The starting design is a 118-residue nanobody that sits against a mostly helical face of a NIPSNAP protein from Micromonosporaceae.

Target: MIAEFRTYRCAAADLDRLAARLHAAAVPVLTDLGAEVLGPWNRIRPEGGELRYVVHWRDAAHQEQGWLEFARDRRWIEARRSPIAITIDRDVWSV

Starting nanobody: QVQLVESGGGLVQAGGSLRLSCVVSGSDLSGKIAGWYRQAPGKQRELVAAIYGYNDTYYVDSVKGRFTISKDNAKKTVYLQMNSLKPEDTADYFCNLYDVYGQFEDVWGQGTQVTVSS

This is the structural model for those sequences.
């Protein structure tokens, strides 16, 4: 099993919209692809908004194919209709 | 460094046509979803069309049947053919590249203005 930690950083004014997008679109899509999602959790820092979540994948093949299918899912495409400027940090662990 | 440069915008009468081009430098189109977004004055930027691979396309309902997204991988260019243009299509149009594996931030162009007069 693989644990993928994802941290998003954005302008503080965008954090609520980012969190809503992940709850309403990203989590359901990832769940339908057989992943388990923990979070997302968020906070405001002096440098801006921060959001974290964890994705559990069965293995590396599931992770790779899962992100490909996620990117093409119409729910996620529609959620990105109104873009948010973010930076992304990923950290991947075997479990 | 990846850069996107849009061109082909301008002023056109309602019912007319325009073809937008987006030239990509610093990357190829492999592993990317290419998209066109638009932003009208006072509104948020919104997705218009997207393409992945040869035939996997998406269009917002308001442009279906009128707009066609395509790409030329050898020229690293993404196109938006806009036919039967309406005044409500007036906006700045932006090219976007999205990494299908979620590993990198989106890349954006500077935009090209489309104005459709009634």
């Amino acid at each position: 099993m693989i644990a993928e930690f994802r941290t998003y950083r954005c302008a503080a004014a965008d954090l609520d919209r980012l969190a809503a997008r992940l709850h309403a679109a990203a989590v359901p899509v990832l769940t339908d692809l057989g992943a388990e999602v923990l979070g997302p959790w968020n906070r405001i820092r002096p440098e801006g908004g921060e959001l974290r979540y964890v994705v559990h994948w069965r293995d590396a093949a599931h992770q790779e194919q899962g992100w490909l299918e996620f990117a093409r899912d119409r729910r996620w495409i529609e959620a990105r209709r109104s873009p948010i400027a973010i930076t992304i940090d990923r950290d991947v662990w075997s479990v | 460094q990846v850069q996107l440069v849009e061109s082909g915008g301008g002023l056109v009468q309602a019912g007319g046509s325009l073809r937008l081009s987006c030239v990509v430098s610093g990357s190829d189109l492999s592993g990317k979803i290419a998209g066109w977004y638009r932003q009208a004055p006072g509104k948020q930027r919104e997705l218009v069309a997207a393409i992945y691979g040869y035939n996997d396309t998406y269009y917002v309902d308001s442009v279906k049947g009128r707009f066609t997204i395509s790409k030329d991988n050898a020229k690293k260019t993404v196109y938006l053919q806009m036919n039967s243009l309406k005044p409500e299509d007036t906006a700045d149009y932006f090219c976007n590249l999205y990494d299908v594996y979620g590993q990198f931030e989106d890349v954006w162009g500077q935009g090209t203005q489309v104005t459709v007069s009634s």

Numbering is sequential along each chain, not an antibody scheme. The binder's CDR2 meets the target from L68 to E78, its CDR3 reaches A71, W76, R80 and a nearby strand, and its framework holds the stretch from R80 to P83. All structures and outcomes here are computed predictions, judged at the interface, rather than measurements. Changes are always in the binder, and each round is compared with the current lead, initially this design.

D56N/Y58R/Y101L scores far below the starting design, and the variant cannot be placed reliably. D56 makes a salt bridge to target R72, Y58 lies against R74 and I77 and hydrogen-bonds to E78, and Y101 touches E64. Removing an acid and adding a base beside two arginines may be unfavorable, but the three effects cannot be separated.

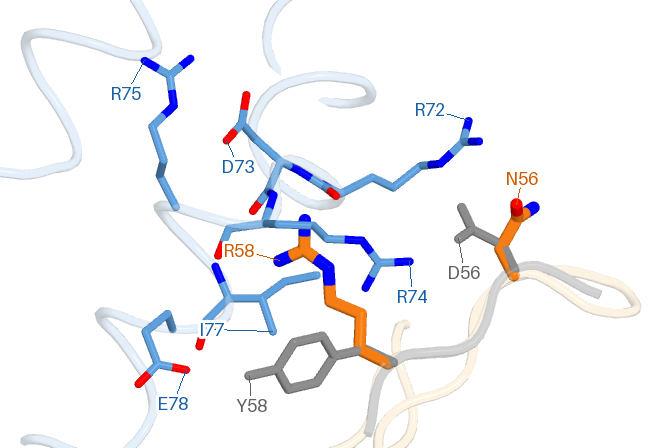
Y58R and D56N, laid onto the earlier pose, with old side chains gray, new ones orange and target residues, including R72, R74, I77 and E78, blue. These views use one predicted model apiece and draw its polar contacts as dashes; the description keeps to bonds found in a majority of the models.

D106G is predicted to impair binding. The aspartate pairs with target R80, and glycine has no side chain to do so. The pose becomes uncertain, which suggests that this salt bridge helps anchor CDR3.

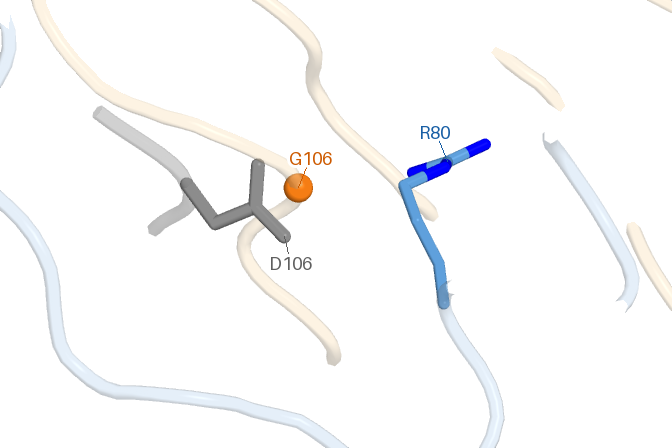
D106G beside target R80.

N96Q is expected to hurt. N96 only grazes target R80, and the longer amide yields no dependable pose. Crowding is possible, though so faint a contact explains little.

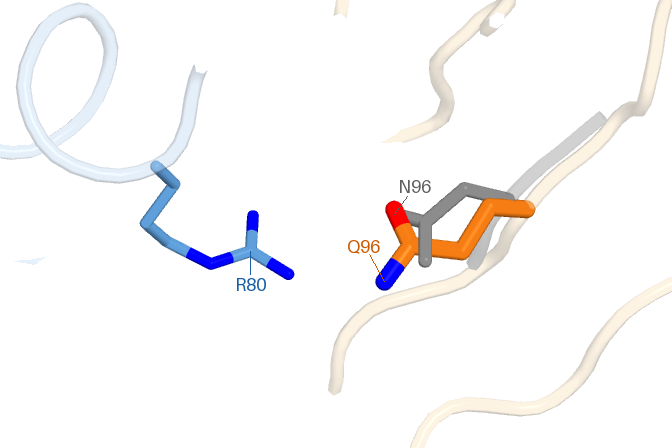
N96Q beside target R80.

Y98V/V100Y/E105D scores below the lead, with no well-defined pose. It removes the Y98 ring, which rests against target A71 and R80 and hydrogen-bonds to W76. It also adds bulk where V100 meets L68 and A71, and shortens the acid touching T87. Any of these could be responsible.

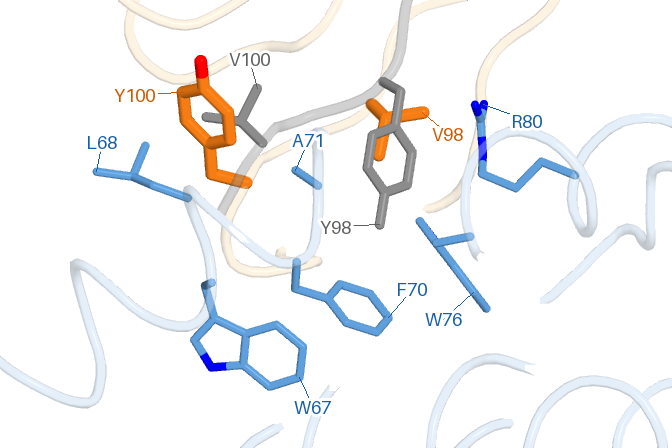
V100Y and Y98V near target W67, L68, F70, A71, W76 and R80.

Y52K/Y98L/F104H is predicted to impair binding severely, again leaving the placement unresolved. Lysine puts a positive charge where Y52 lies against target L68 and R72, and leucine cannot make the Y98 hydrogen bond to W76. Both are plausible costs, while F104 only brushes I88.

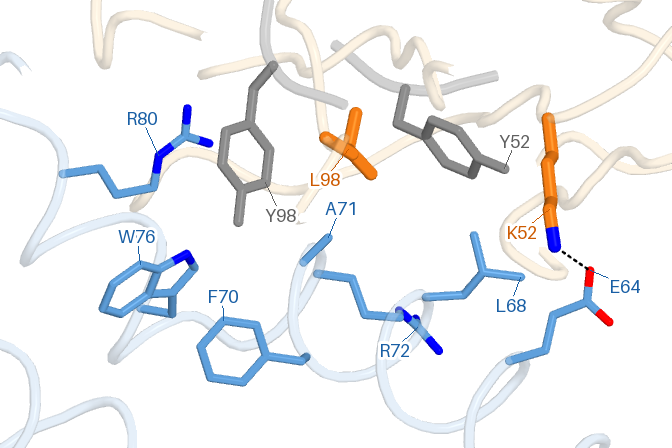
Y98L and Y52K near target L68, A71, R72, W76 and R80.

D28T/Y101S/F104G scores about level with the lead, which stays. Position 101 trades its contact with target E64 for backbone hydrogen bonds to R6 and R90, while T28 and G104 make no lasting contact. Elsewhere, binder R45 leaves P83 and Y58 loses its bond to E78, so gains and losses may cancel.

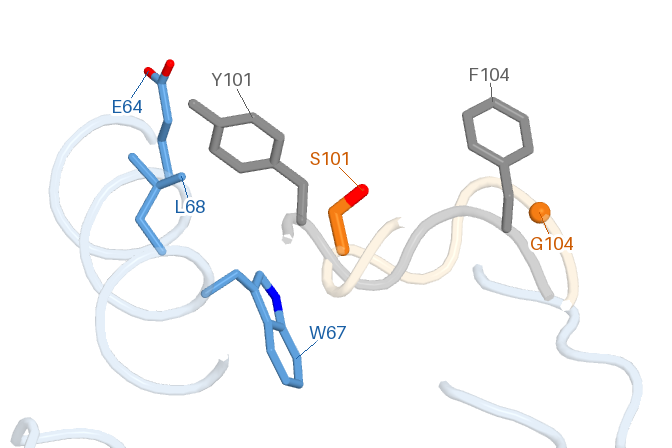
Y101S and F104G near target E64, W67 and L68.

G53S/V100A/Y101A is predicted to improve binding greatly and becomes the current lead. Where V100 touched target L68 and A71, A100 nestles against W67 and F70 and its backbone hydrogen-bonds to R6. A101 leaves E64 for W67, with a backbone bond to R90, and binder N96 gains a bond to R80. Small side chains probably let the loop get close enough to use its main chain. Position 53 makes no stable contact before or after, but no single change can be given the credit.

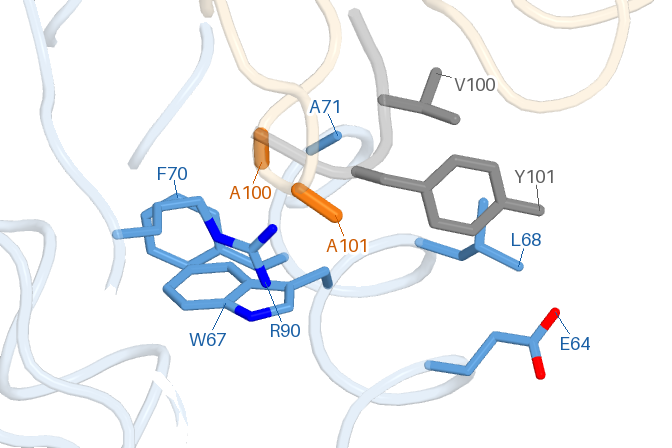
Y101A and V100A near target W67, L68, F70, A71 and R90.

D56Y scores far below the new lead. A neutral ring replaces the salt bridge to target R72, and no trustworthy pose emerges. As a lone change, it points to the value of the acid here.

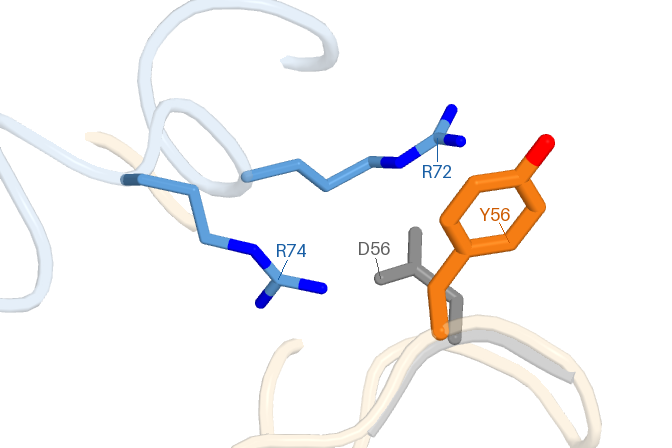
D56Y, laid onto the earlier pose, beside target R72 and R74.

Q103L is expected to hurt. The glutamine only skims target I88 in the current lead, whereas leucine leans on R90. Meanwhile binder Y98 loses its hydrogen bond to W76 and its packing against A71, bonding to the A71 backbone instead. That disturbance may outweigh the new contact.

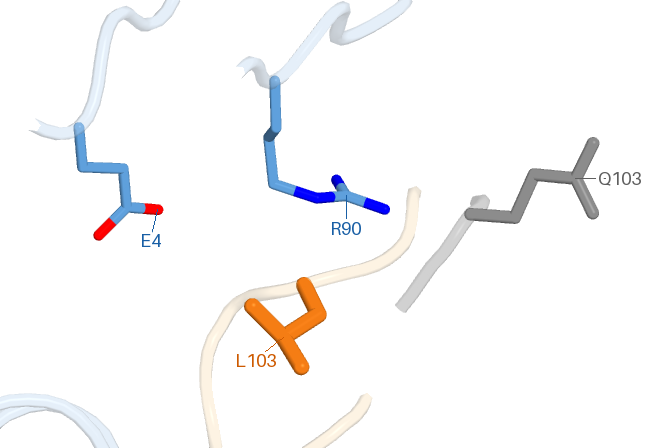
Q103L near target E4 and R90, with the old binder laid onto the new pose.

I33L scores above the lead and is carried forward. The side chain moves from target A71 to I77, and the bond from binder N96 to R80 disappears. Leucine is the same size as isoleucine but branches farther from the backbone, which may give a better hydrophobic fit.

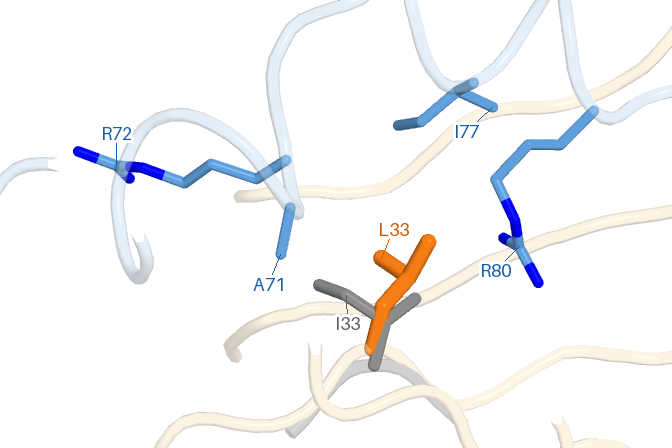
I33L near target A71, R72, I77 and R80.

L33F is predicted to impair binding sharply. The ring keeps target I77 and adds A71 and R72. Binder Y52 and D56 also gain contacts, with L68 and R72, while E105 loses I88. More contact is not necessarily a better fit: the ring may be too large and shift the binder.

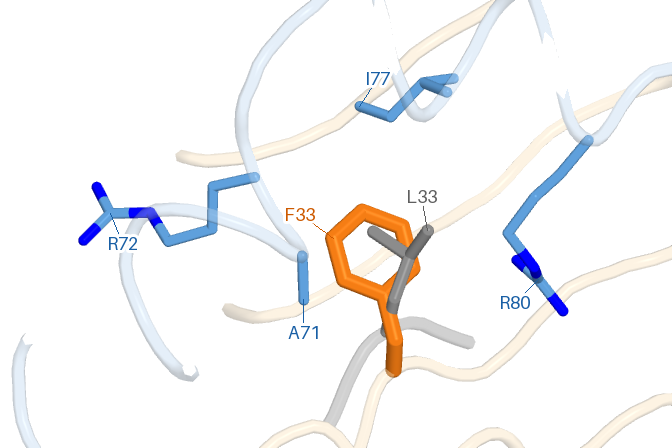
L33F near target A71, R72, I77 and R80.

F104D is expected to help and joins the current lead. Neither residue touches the target consistently, so the contacts do not explain the gain. An acid might suit this arginine-rich surface from a distance, but that is conjecture.

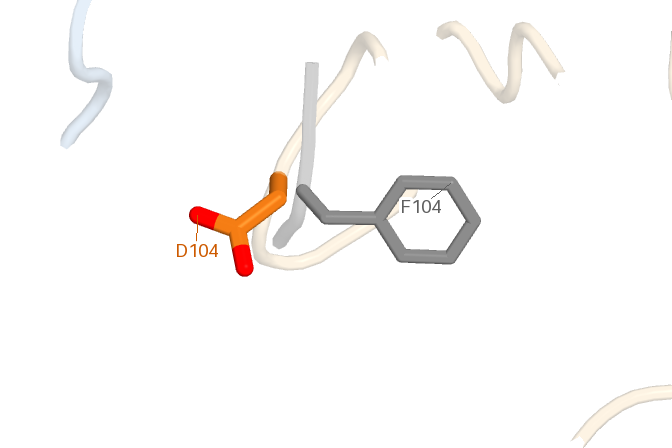
F104D, with no target residue close enough to be drawn.

D56W scores below the lead. Tryptophan spreads over target R72, R74 and I77 but gives up the salt bridge to R72. As with tyrosine, aromatic surface seems a poor substitute for the charge pair.

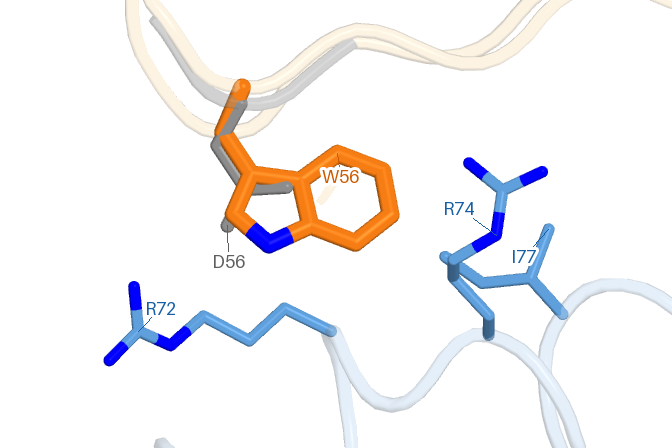
D56W beside target R72, R74 and I77.

Y98W is expected to hurt badly. It still touches target A71, W76 and R80 and adds F70, but the hydrogen bond to W76 is gone. Despite a few new contacts elsewhere, binder E105 loses its links to R6 and Y8, and Q44 its bond to S82. The larger ring appears to unsettle polar contacts across the interface.

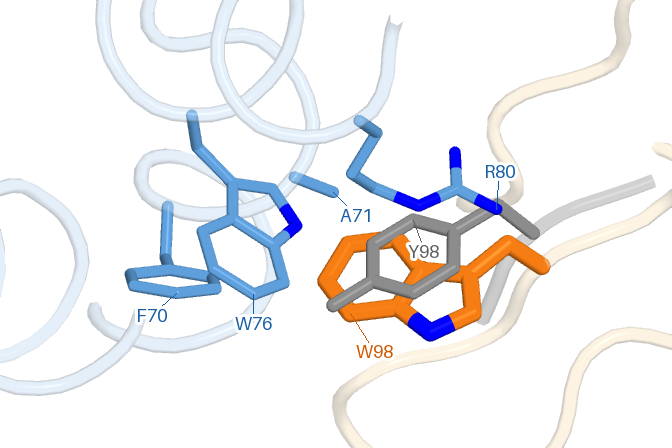
Y98W among target F70, A71, W76 and R80.

E105V is predicted to impair binding. In the current lead, the glutamate forms a salt bridge with target R6, hydrogen-bonds to Y8 and rests against I88. Valine keeps none of these, presumably lacking both the reach and the charge.

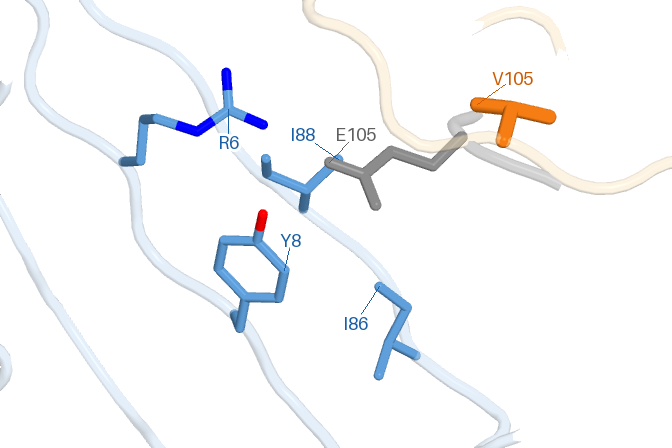
E105V near target R6, Y8, I86 and I88.

A100W scores far below the lead. Tryptophan touches target L68 in place of W67 and F70, and the backbone bond to R6 is lost. Binder A101 also parts from W67, and E105 from Y8, consistent with a bulky side chain pushing the loop out.

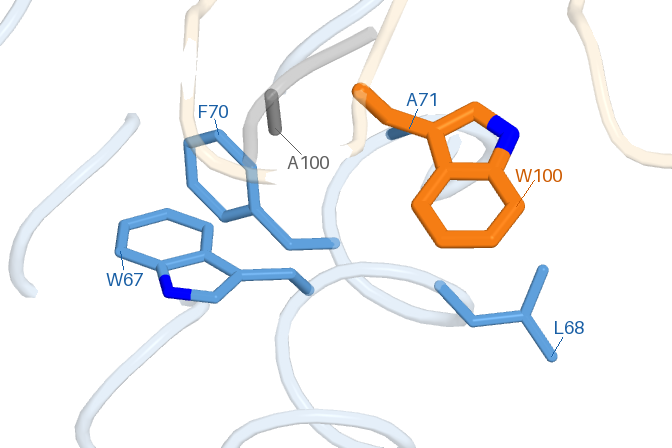
A100W near target W67, L68, F70 and A71.

The best design overall is I33L/G53S/V100A/Y101A/F104D, which scores far above the start and has a confidently predicted interface.

Final nanobody: QVQLVESGGGLVQAGGSLRLSCVVSGSDLSGKLAGWYRQAPGKQRELVAAIYSYNDTYYVDSVKGRFTISKDNAKKTVYLQMNSLKPEDTADYFCNLYDAAGQDEDVWGQGTQVTVSS

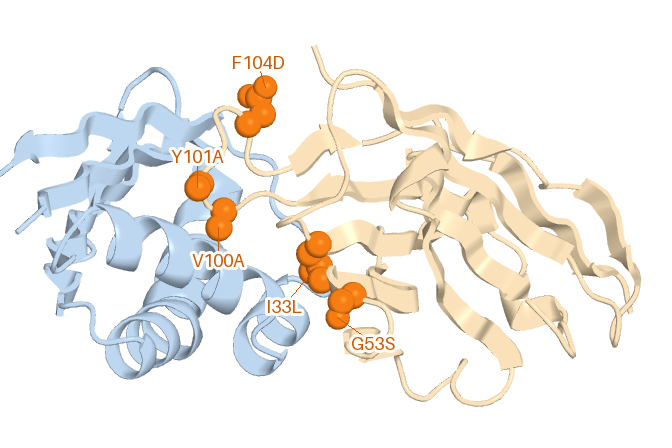
The final complex, with the target pale blue, the binder pale orange and side chains that differ from the start as orange spheres.

Against this target, the predictions favor acids facing its arginines: binder D56 to R72, E105 to R6 and D106 to R80. They favor tyrosine at 98, hydrogen-bonded to target W76, and leucine at 33 against I77. Alanines at 100 and 101 fit beside target W67 and leave their backbone within reach of R6 and R90, though they were only introduced together, along with S53. Aspartate at 104 is preferred to phenylalanine for no clear reason.

The rest of the modelled interface comes from binder Y52, T57 and Y58 along target R72 to E78, and from framework Y37, Q44, R45, L47 and W108 along R80 to P83, none of them changed on its own. The predictions argue against removing the paired acids, lengthening N96, placing leucine at 103, or adding aromatic bulk at 33, 56, 98 or 100, even when it touches more of the target.